Engineer: The target is a HEPN domain protein from Methanobrevibacter.

Target sequence: MNMDEVNGYMDLAVEELSMAQILFDAGKYRGSVTHSYYAMFDAAKALLLMHDFVSKKHDTILTQFSKDYVLEDDFSQDIYQHYSDAKKLRRKSSYDFTVNFNKQEALDCLVHAEEFIAEARRFL

Starting minibinder sequence: DLRLRVQDAFIAALVAIGRLRRAIPGGDPDEAARRLDEAFDRFVEVHRRAYGGERSPIFENLVEARAHVLEELRRARQ

This is the structural model for those sequences.
């Protein structure tokens, strides 16, 4: 296990979260939601690297994360659900450019990403 | 490692910002604002030790995010 690589993925997650915050403050809610999701995705990849698991596939990361951290450890089920829900939103918006988000939806996703990353930090 | 402590404090401050935003319309914004003040002060101190007084991109981003939520709070109180 290389903690420098794990911390590098967490740095990327924090950078995504910062971008989500900036876009939210600018009223760019679709972009904020996208970056909020990628913040959670990057944090999940960091934690899976702790178990020497690497993938580029969104479904694979979500499934393995649930197994390793929610089922077999004590990562919060409710906070994991935020990540699962955000993946569905990102996938839908990726296939349909007409999908839009209002301020409250973007704020919820941003707060959920903040909570996910805070929970992920407990395992590092 | 001071860099990891800066990351932890940054995340805590963003969490506190989000909690204040949710508290403005229907919660206890005074308590949430006090918690943000504490989290921000902690971030500033650990960041100073790690970066020696230089302002990193995450420092500037946090300052801006904090300014936005505090302005939102001020408008809600008028």
């Amino acid at each position: 296990m290389n903690m420098d690589e794990v911390n590098g993925y967490m740095d990327l997650a924090v950078e995504e979260l910062s971008m989500a915050q900036i876009l939210f403050d600018a009223g760019k809610y679709r972009g904020s939601v996208t970056h909020s999701y990628y913040a959670m995705f990057d944090a999940a990849k960091a934690l899976l690297l702790m178990h020497d698991f690497v993938s580029k596939k969104h479904d694979t990361i979500l499934t393995q994360f649930s197994k390793d951290y929610v089922l077999e450890d004590d990562f919060s089920q409710d906070i994991y659900q935020h990540y699962s829900d955000a993946k569905k939103l990102r996938r839908k918006s990726s296939y349909d450019f007409t999908v839009n988000f209002n301020k409250q939806e973007a704020l919820d996703c941003l707060v959920h990403a903040e909570e996910f990353i805070a929970e992920a930090r407990r395992f590092l | 490692d001071l860099r990891l402590r800066v990351q932890d404090a940054f995340i805590a401050a963003l969490v506190a910002i989000g909690r204040l935003r949710r508290a403005i319309p229907g919660g206890d914004p005074d308590e949430a604002a006090r918690r943000l003040d504490e989290a921000f002060d902690r971030f500033v101190e650990v960041h100073r030790r790690a970066y020696g007084g230089e302002r990193s991109p995450i420092f500037e981003n946090l300052v801006e995010a904090r300014a936005h939520v505090l302005e939102e709070l001020r408008r809600a109180r008028q």

Analyst: All structures and binding outcomes here are computed predictions, and none is measured experimentally.

Engineer: What does Phe10Leu do in the binder's first helix?

Analyst: It is computed to be unfavorable. Phe10 rests against the target's Val14 and Ser18, and with leucine the binder has no reliably predicted placement. Leucine is also hydrophobic, but it may be too small to cover the surface beneath the aromatic ring. Phe10 stays.

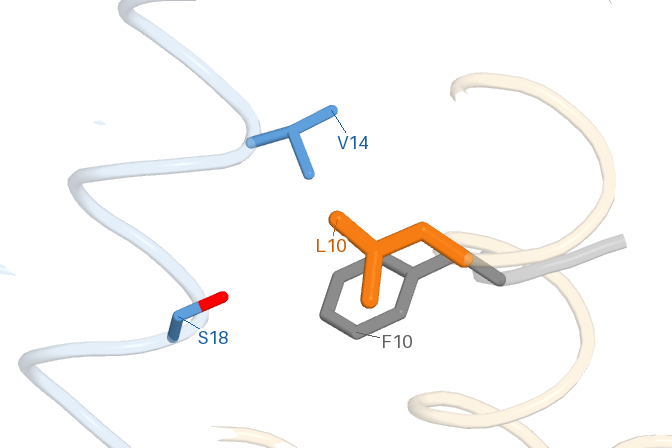
Phe10Leu beside target Val14 and Ser18, with the old side chain in gray, the new one in orange and target residues in blue. Here and below, any dashes link polar atoms that lie close in one sampled model; a bond that most other predictions lack is treated as absent in the text.

Engineer: What about Glu72Phe, in the binder's third helix?

Analyst: This variant is also computed to be unfavorable, so it is dropped. Glu72 only grazes the target's Lys103, and the variant's binding position is uncertain. An acid near a lysine may supply an attraction that an uncharged ring cannot match.

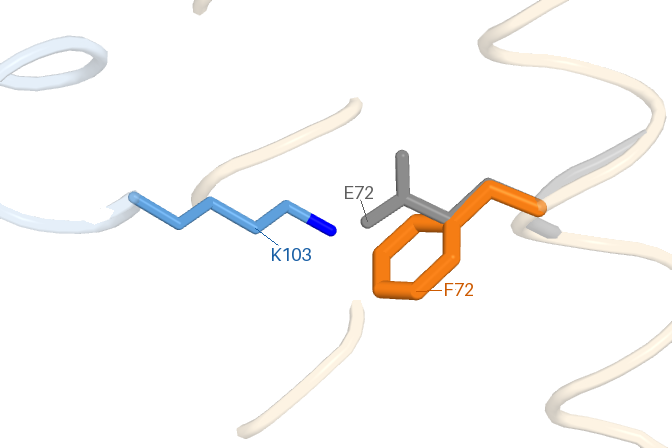
Glu72Phe laid onto the earlier design's pose, with target Lys103.

Engineer: How does Asp8Tyr fare in the first helix?

Analyst: The substitution is computed to be unfavorable. Asp8 forms a salt bridge with the target's Arg121, whereas the tyrosine variant yields no dependable model of the complex. Losing the charge pair is a likely cause, though the added bulk could also matter. The binder keeps Asp8.

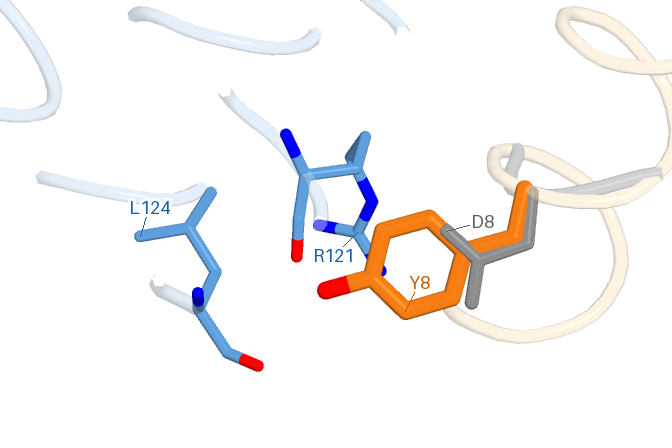
Asp8Tyr laid onto the earlier design's pose, with target Arg121 and Leu124.

Engineer: And Leu4Glu, near the start of that helix?

Analyst: That is computed to be strongly unfavorable, and it is set aside. Leu4 makes only light contact with the target's Asn7 and Arg121, and with glutamate the placement of the binder becomes unclear. An acid might seem a natural partner for that arginine, but the binder's Asp8 already pairs with it. Another negative charge one helical turn away may bring more repulsion than benefit.

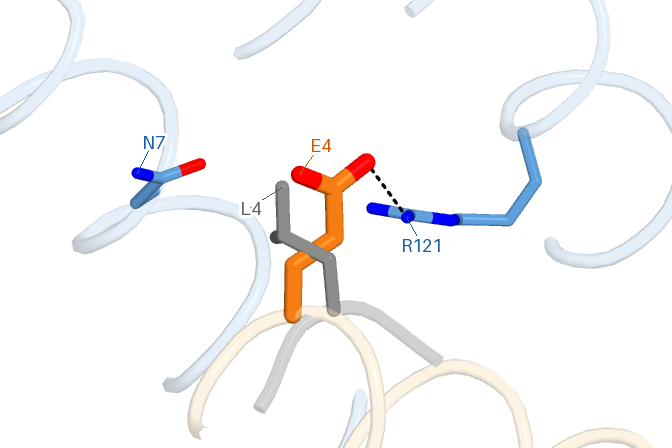
Leu4Glu with target Asn7 and Arg121.

Engineer: What happens with Leu4Met at the same position?

Analyst: Methionine is computed to be favorable, and this variant becomes the best design so far. Where leucine just brushes the target's Asn7 and Arg121, Met4 lies against Arg121. Its longer, flexible side chain may reach the nonpolar stretch of the arginine more easily.

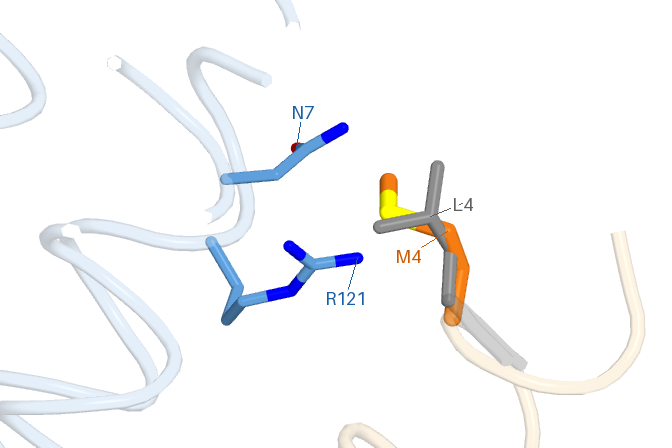
Leu4Met with target Asn7 and Arg121.

Engineer: With Met4 in place, what does Ala33Leu do in the second helix?

Analyst: It is computed to be unfavorable, so Ala33 remains. Neither side chain has a lasting contact with the target, and the interface therefore doesn't explain the result. The larger residue might disturb the binder's own fold.

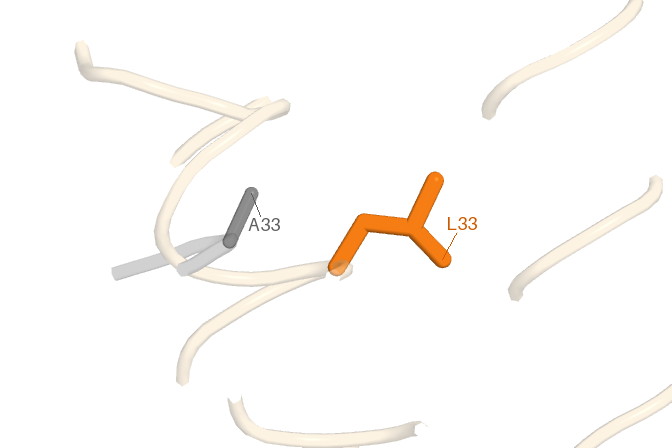
Ala33Leu, with no target residue close enough to be drawn.

Engineer: How about Ile58Leu, in the third helix?

Analyst: This one is computed to be favorable and joins Met4 in the best design so far. Ile58 skims the target's Ser18, while Leu58 lightly reaches both Val14 and Ser18. Moving the branch away from the backbone may improve the fit or suit the helix better, but such faint contacts don't settle the reason.

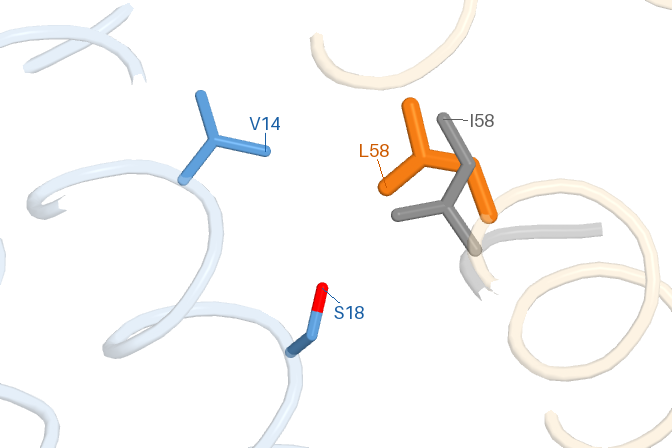
Ile58Leu with target Val14 and Ser18.

Engineer: What does Met4Leu, the return to the starting residue, do on that design?

Analyst: It is computed to be about neutral, and Met4 is retained. With Leu58 present, either residue only brushes the target's Asn7 and Arg121. The earlier advantage of methionine may thus depend on the rest of the binder, and it shouldn't be read as a firm preference over leucine.

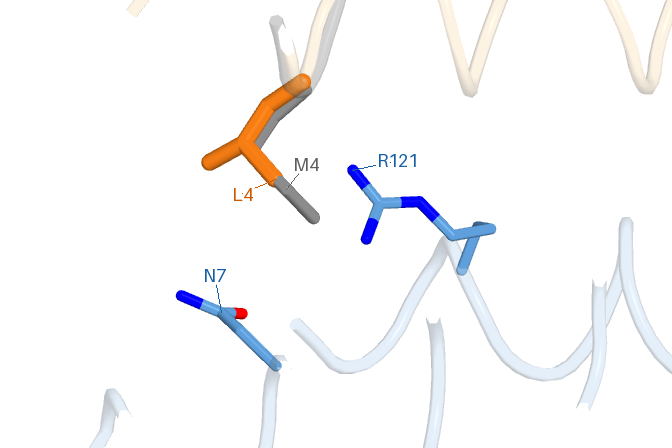
Met4Leu with target Asn7 and Arg121.

Engineer: What comes of Arg22Leu, farther along the first helix?

Analyst: The change is computed to be strongly favorable, and Leu22 is carried forward. Arg22 makes a salt bridge with the target's Asp108 and leans on Val111. Leucine gives up the bridge but sits against both Leu107 and Val111, and the binder's Arg21 gains a hydrogen bond to the target's Gln21. A long, charged side chain seems poorly suited to this hydrophobic patch, even with an acidic partner nearby.

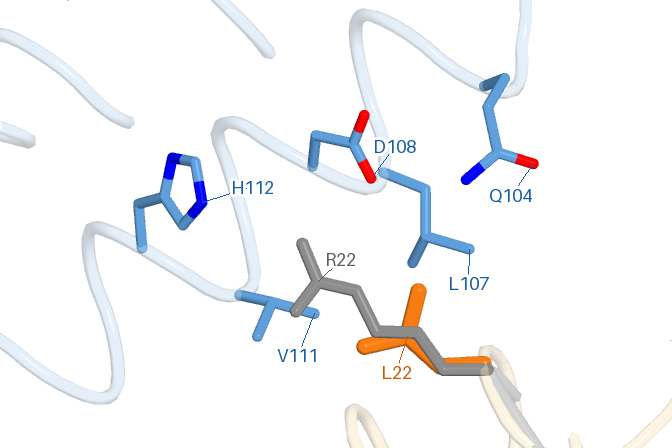
Arg22Leu with target Gln104, Leu107, Asp108, Val111 and His112.

Engineer: And Leu14Met, in the middle of the binder's first helix?

Analyst: It is computed to be favorable, so Met14 enters the best design so far. Both residues nestle against the target's Leu17, Gln21 and Glu114, and unbranched methionine may simply adapt to that surface better. The gain comes despite lost hydrogen bonds from binder Arg21 to target Gln21 and from binder Asn61 to the backbone of target Ser18.

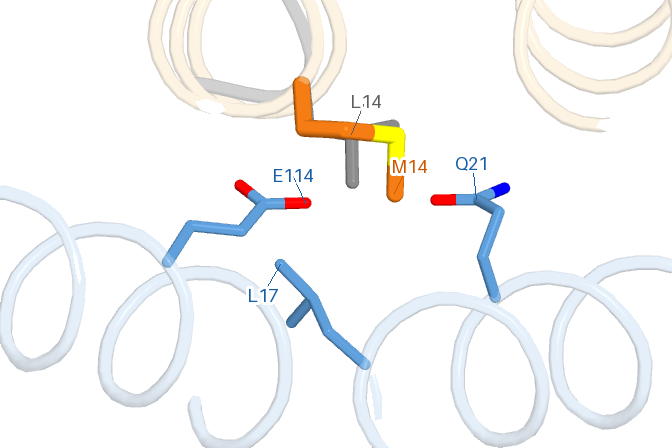
Leu14Met with target Leu17, Gln21 and Glu114.

Engineer: One turn along, what does Gly18Leu do?

Analyst: Leucine there is computed to be strongly unfavorable. The binder's Gly18 just meets the target's Val111 and Glu114, and the variant has no trustworthy bound arrangement. Glycine probably lets the helices approach closely, leaving little room for a bulky side chain, so sparse contact need not mean free space. Gly18 stays.

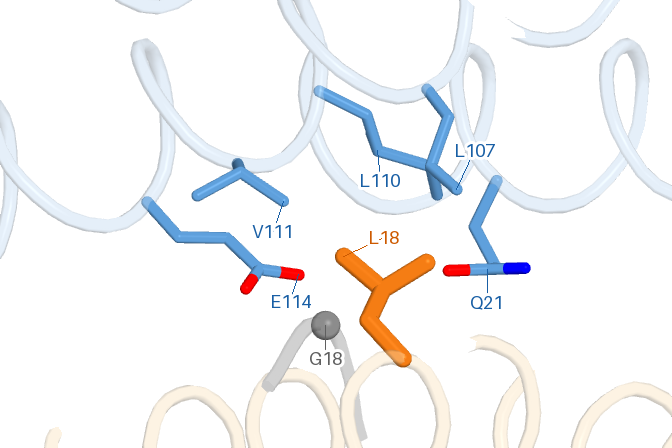
Gly18Leu with target Gln21, Leu107, Leu110, Val111 and Glu114.

Engineer: How does the binder respond to Val15Ser?

Analyst: That substitution is computed to be strongly unfavorable and isn't kept. Val15, in the first helix, presses against the target's Glu114, while serine leaves the complex poorly defined. Valine may be covering the carbon portion of the glutamate, which a smaller, polar residue would do less well.

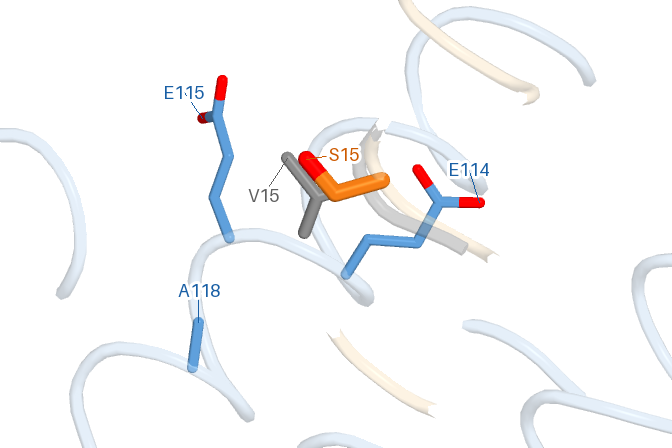
Val15Ser with target Glu114, Glu115 and Ala118.

Engineer: Back at binder position 14, what about Met14Ile?

Analyst: It is computed to be unfavorable, and methionine remains. Isoleucine still contacts the target's Leu17 and Glu114 but no longer lies against Gln21, perhaps because it is shorter and branches near the backbone. The binder's Arg21 regains its hydrogen bond to that glutamine, which apparently doesn't compensate.

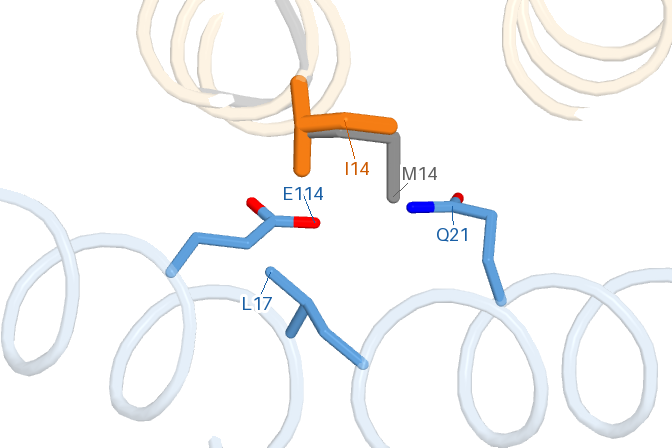
Met14Ile with target Leu17, Gln21 and Glu114.

Engineer: What is the result for Arg21Leu in the binder's first helix?

Analyst: This variant is computed to be strongly unfavorable, so Arg21 stays. The arginine lies across the target's Phe24 and Leu107 and forms a salt bridge with Asp25. Leucine preserves the nonpolar contacts but loses the bridge, and a hydrogen bond from binder Asn61 to target Ser18 also disappears. Unlike neighboring position 22, this site seems to need the charged tip.

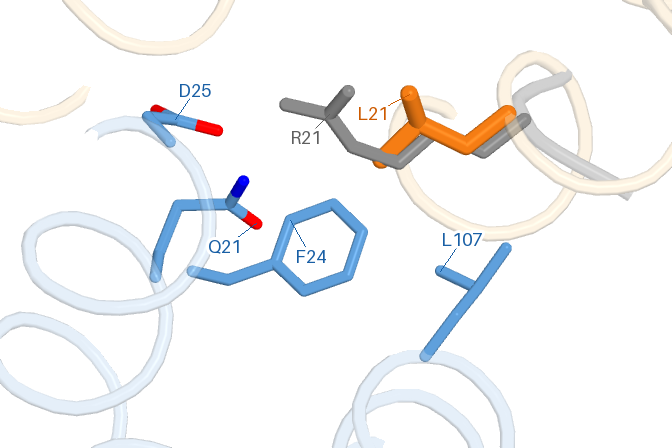
Arg21Leu with target Gln21, Phe24, Asp25 and Leu107.

Engineer: What does Pro57Ala do in the third helix?

Analyst: Its computed effect is essentially neutral. Neither proline nor alanine engages the target consistently, which fits a position with little role in the interface. The best design so far keeps Pro57.

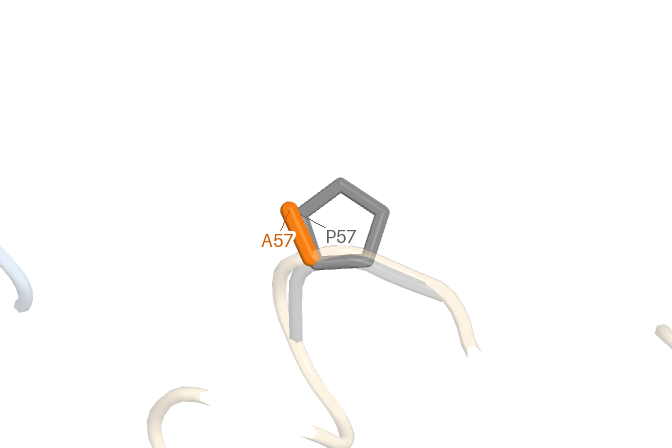
Pro57Ala, with no target residue near enough to be drawn.

Engineer: And Leu22Gln, back in the first helix?

Analyst: Glutamine is computed to be about as favorable as leucine, which is retained. Gln22 holds the contact with the target's Val111 but loses Leu107, while binder Arg21 picks up the hydrogen bond to target Gln21. Since a polar residue does comparably well, the earlier gain here may owe more to removing arginine than to adding hydrophobic contact.

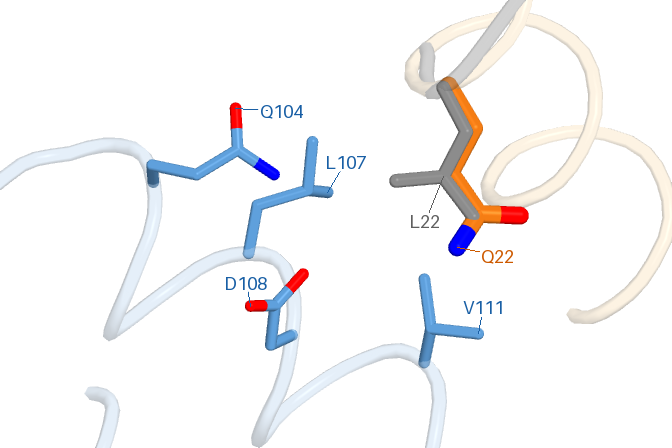
Leu22Gln with target Gln104, Leu107, Asp108 and Val111.

Engineer: How does Met4Ala turn out?

Analyst: It is computed to be strongly unfavorable, and the binder keeps Met4. Methionine only grazes the target's Asn7 and Arg121, and alanine still grazes Arg121, so the contacts don't account for so large a drop. Taken together, the variants at this position suggest a preference for a sizeable nonpolar side chain.

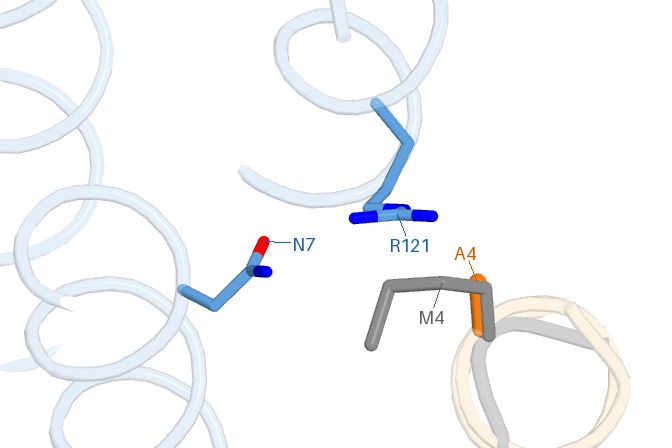
Met4Ala with target Asn7 and Arg121.

Engineer: What about Arg3Tyr, next to it?

Analyst: Tyrosine is computed to be unfavorable, so Arg3 stays. The arginine forms a salt bridge with the target's Asp11, whereas Tyr3 makes no persistent contact with the target. The missing charge pair is the simplest explanation.

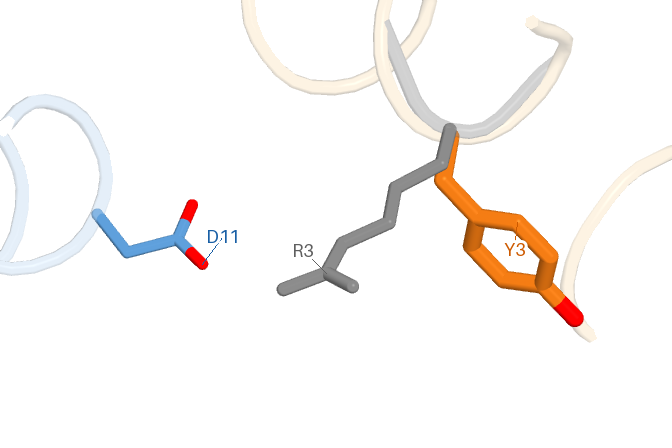
Arg3Tyr with target Asp11.

Engineer: Which design is best overall?

Analyst: It is the one carrying Leu4Met + Leu14Met + Arg22Leu + Ile58Leu. Relative to the start, the combination is computed to be strongly favorable, and its interface is predicted with confidence.

Final sequence: DLRMRVQDAFIAAMVAIGRLRLAIPGGDPDEAARRLDEAFDRFVEVHRRAYGGERSPLFENLVEARAHVLEELRRARQ

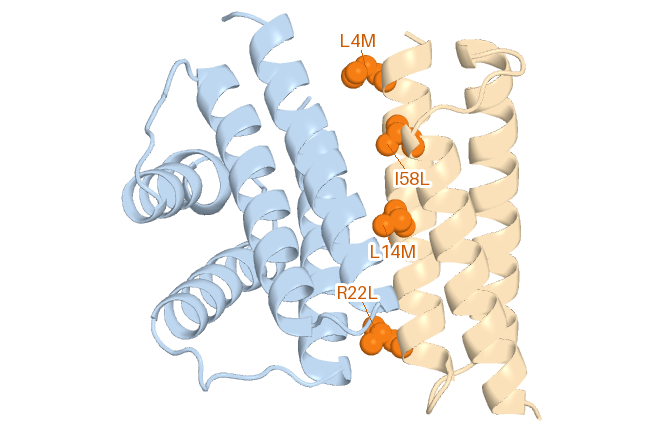
The whole final complex, with the target in pale blue, the binder in pale orange and the side chains that differ from the start as orange spheres.

Engineer: What does this target want from a binder?

Analyst: The predictions favor a first helix with a nonpolar center. Binder Phe10 covers target Val14, and binder Ile11, which no variant tests, contacts target Val14, Ile117, Ala118 and Arg121. Methionine is preferred to leucine or isoleucine at binder position 14, against target Leu17, Gln21 and Glu114. Binder Val15 rests on that same glutamate, and position 22 favors uncharged leucine or glutamine beside target Val111. Position 4 favors methionine or leucine despite its light contact.

Around that center, the predictions favor complementary charges, pairing binder Arg3, Asp8, Arg21 and Glu72 with target Asp11, Arg121, Asp25 and Lys103, respectively. The third helix does better with leucine than isoleucine at position 58. Binder Gln7 and Asn61 form modelled hydrogen bonds to target Asp11 and Ser18, and binder Ala65 and His68 meet target Gln21 and Asp25, though none of these binder residues is varied.

The changes to avoid, by these predictions, are breaking those charge pairs, adding bulk at binder Gly18 or Ala33, trading Phe10 for leucine or Val15 for serine, putting alanine or glutamate at position 4, and restoring arginine at position 22.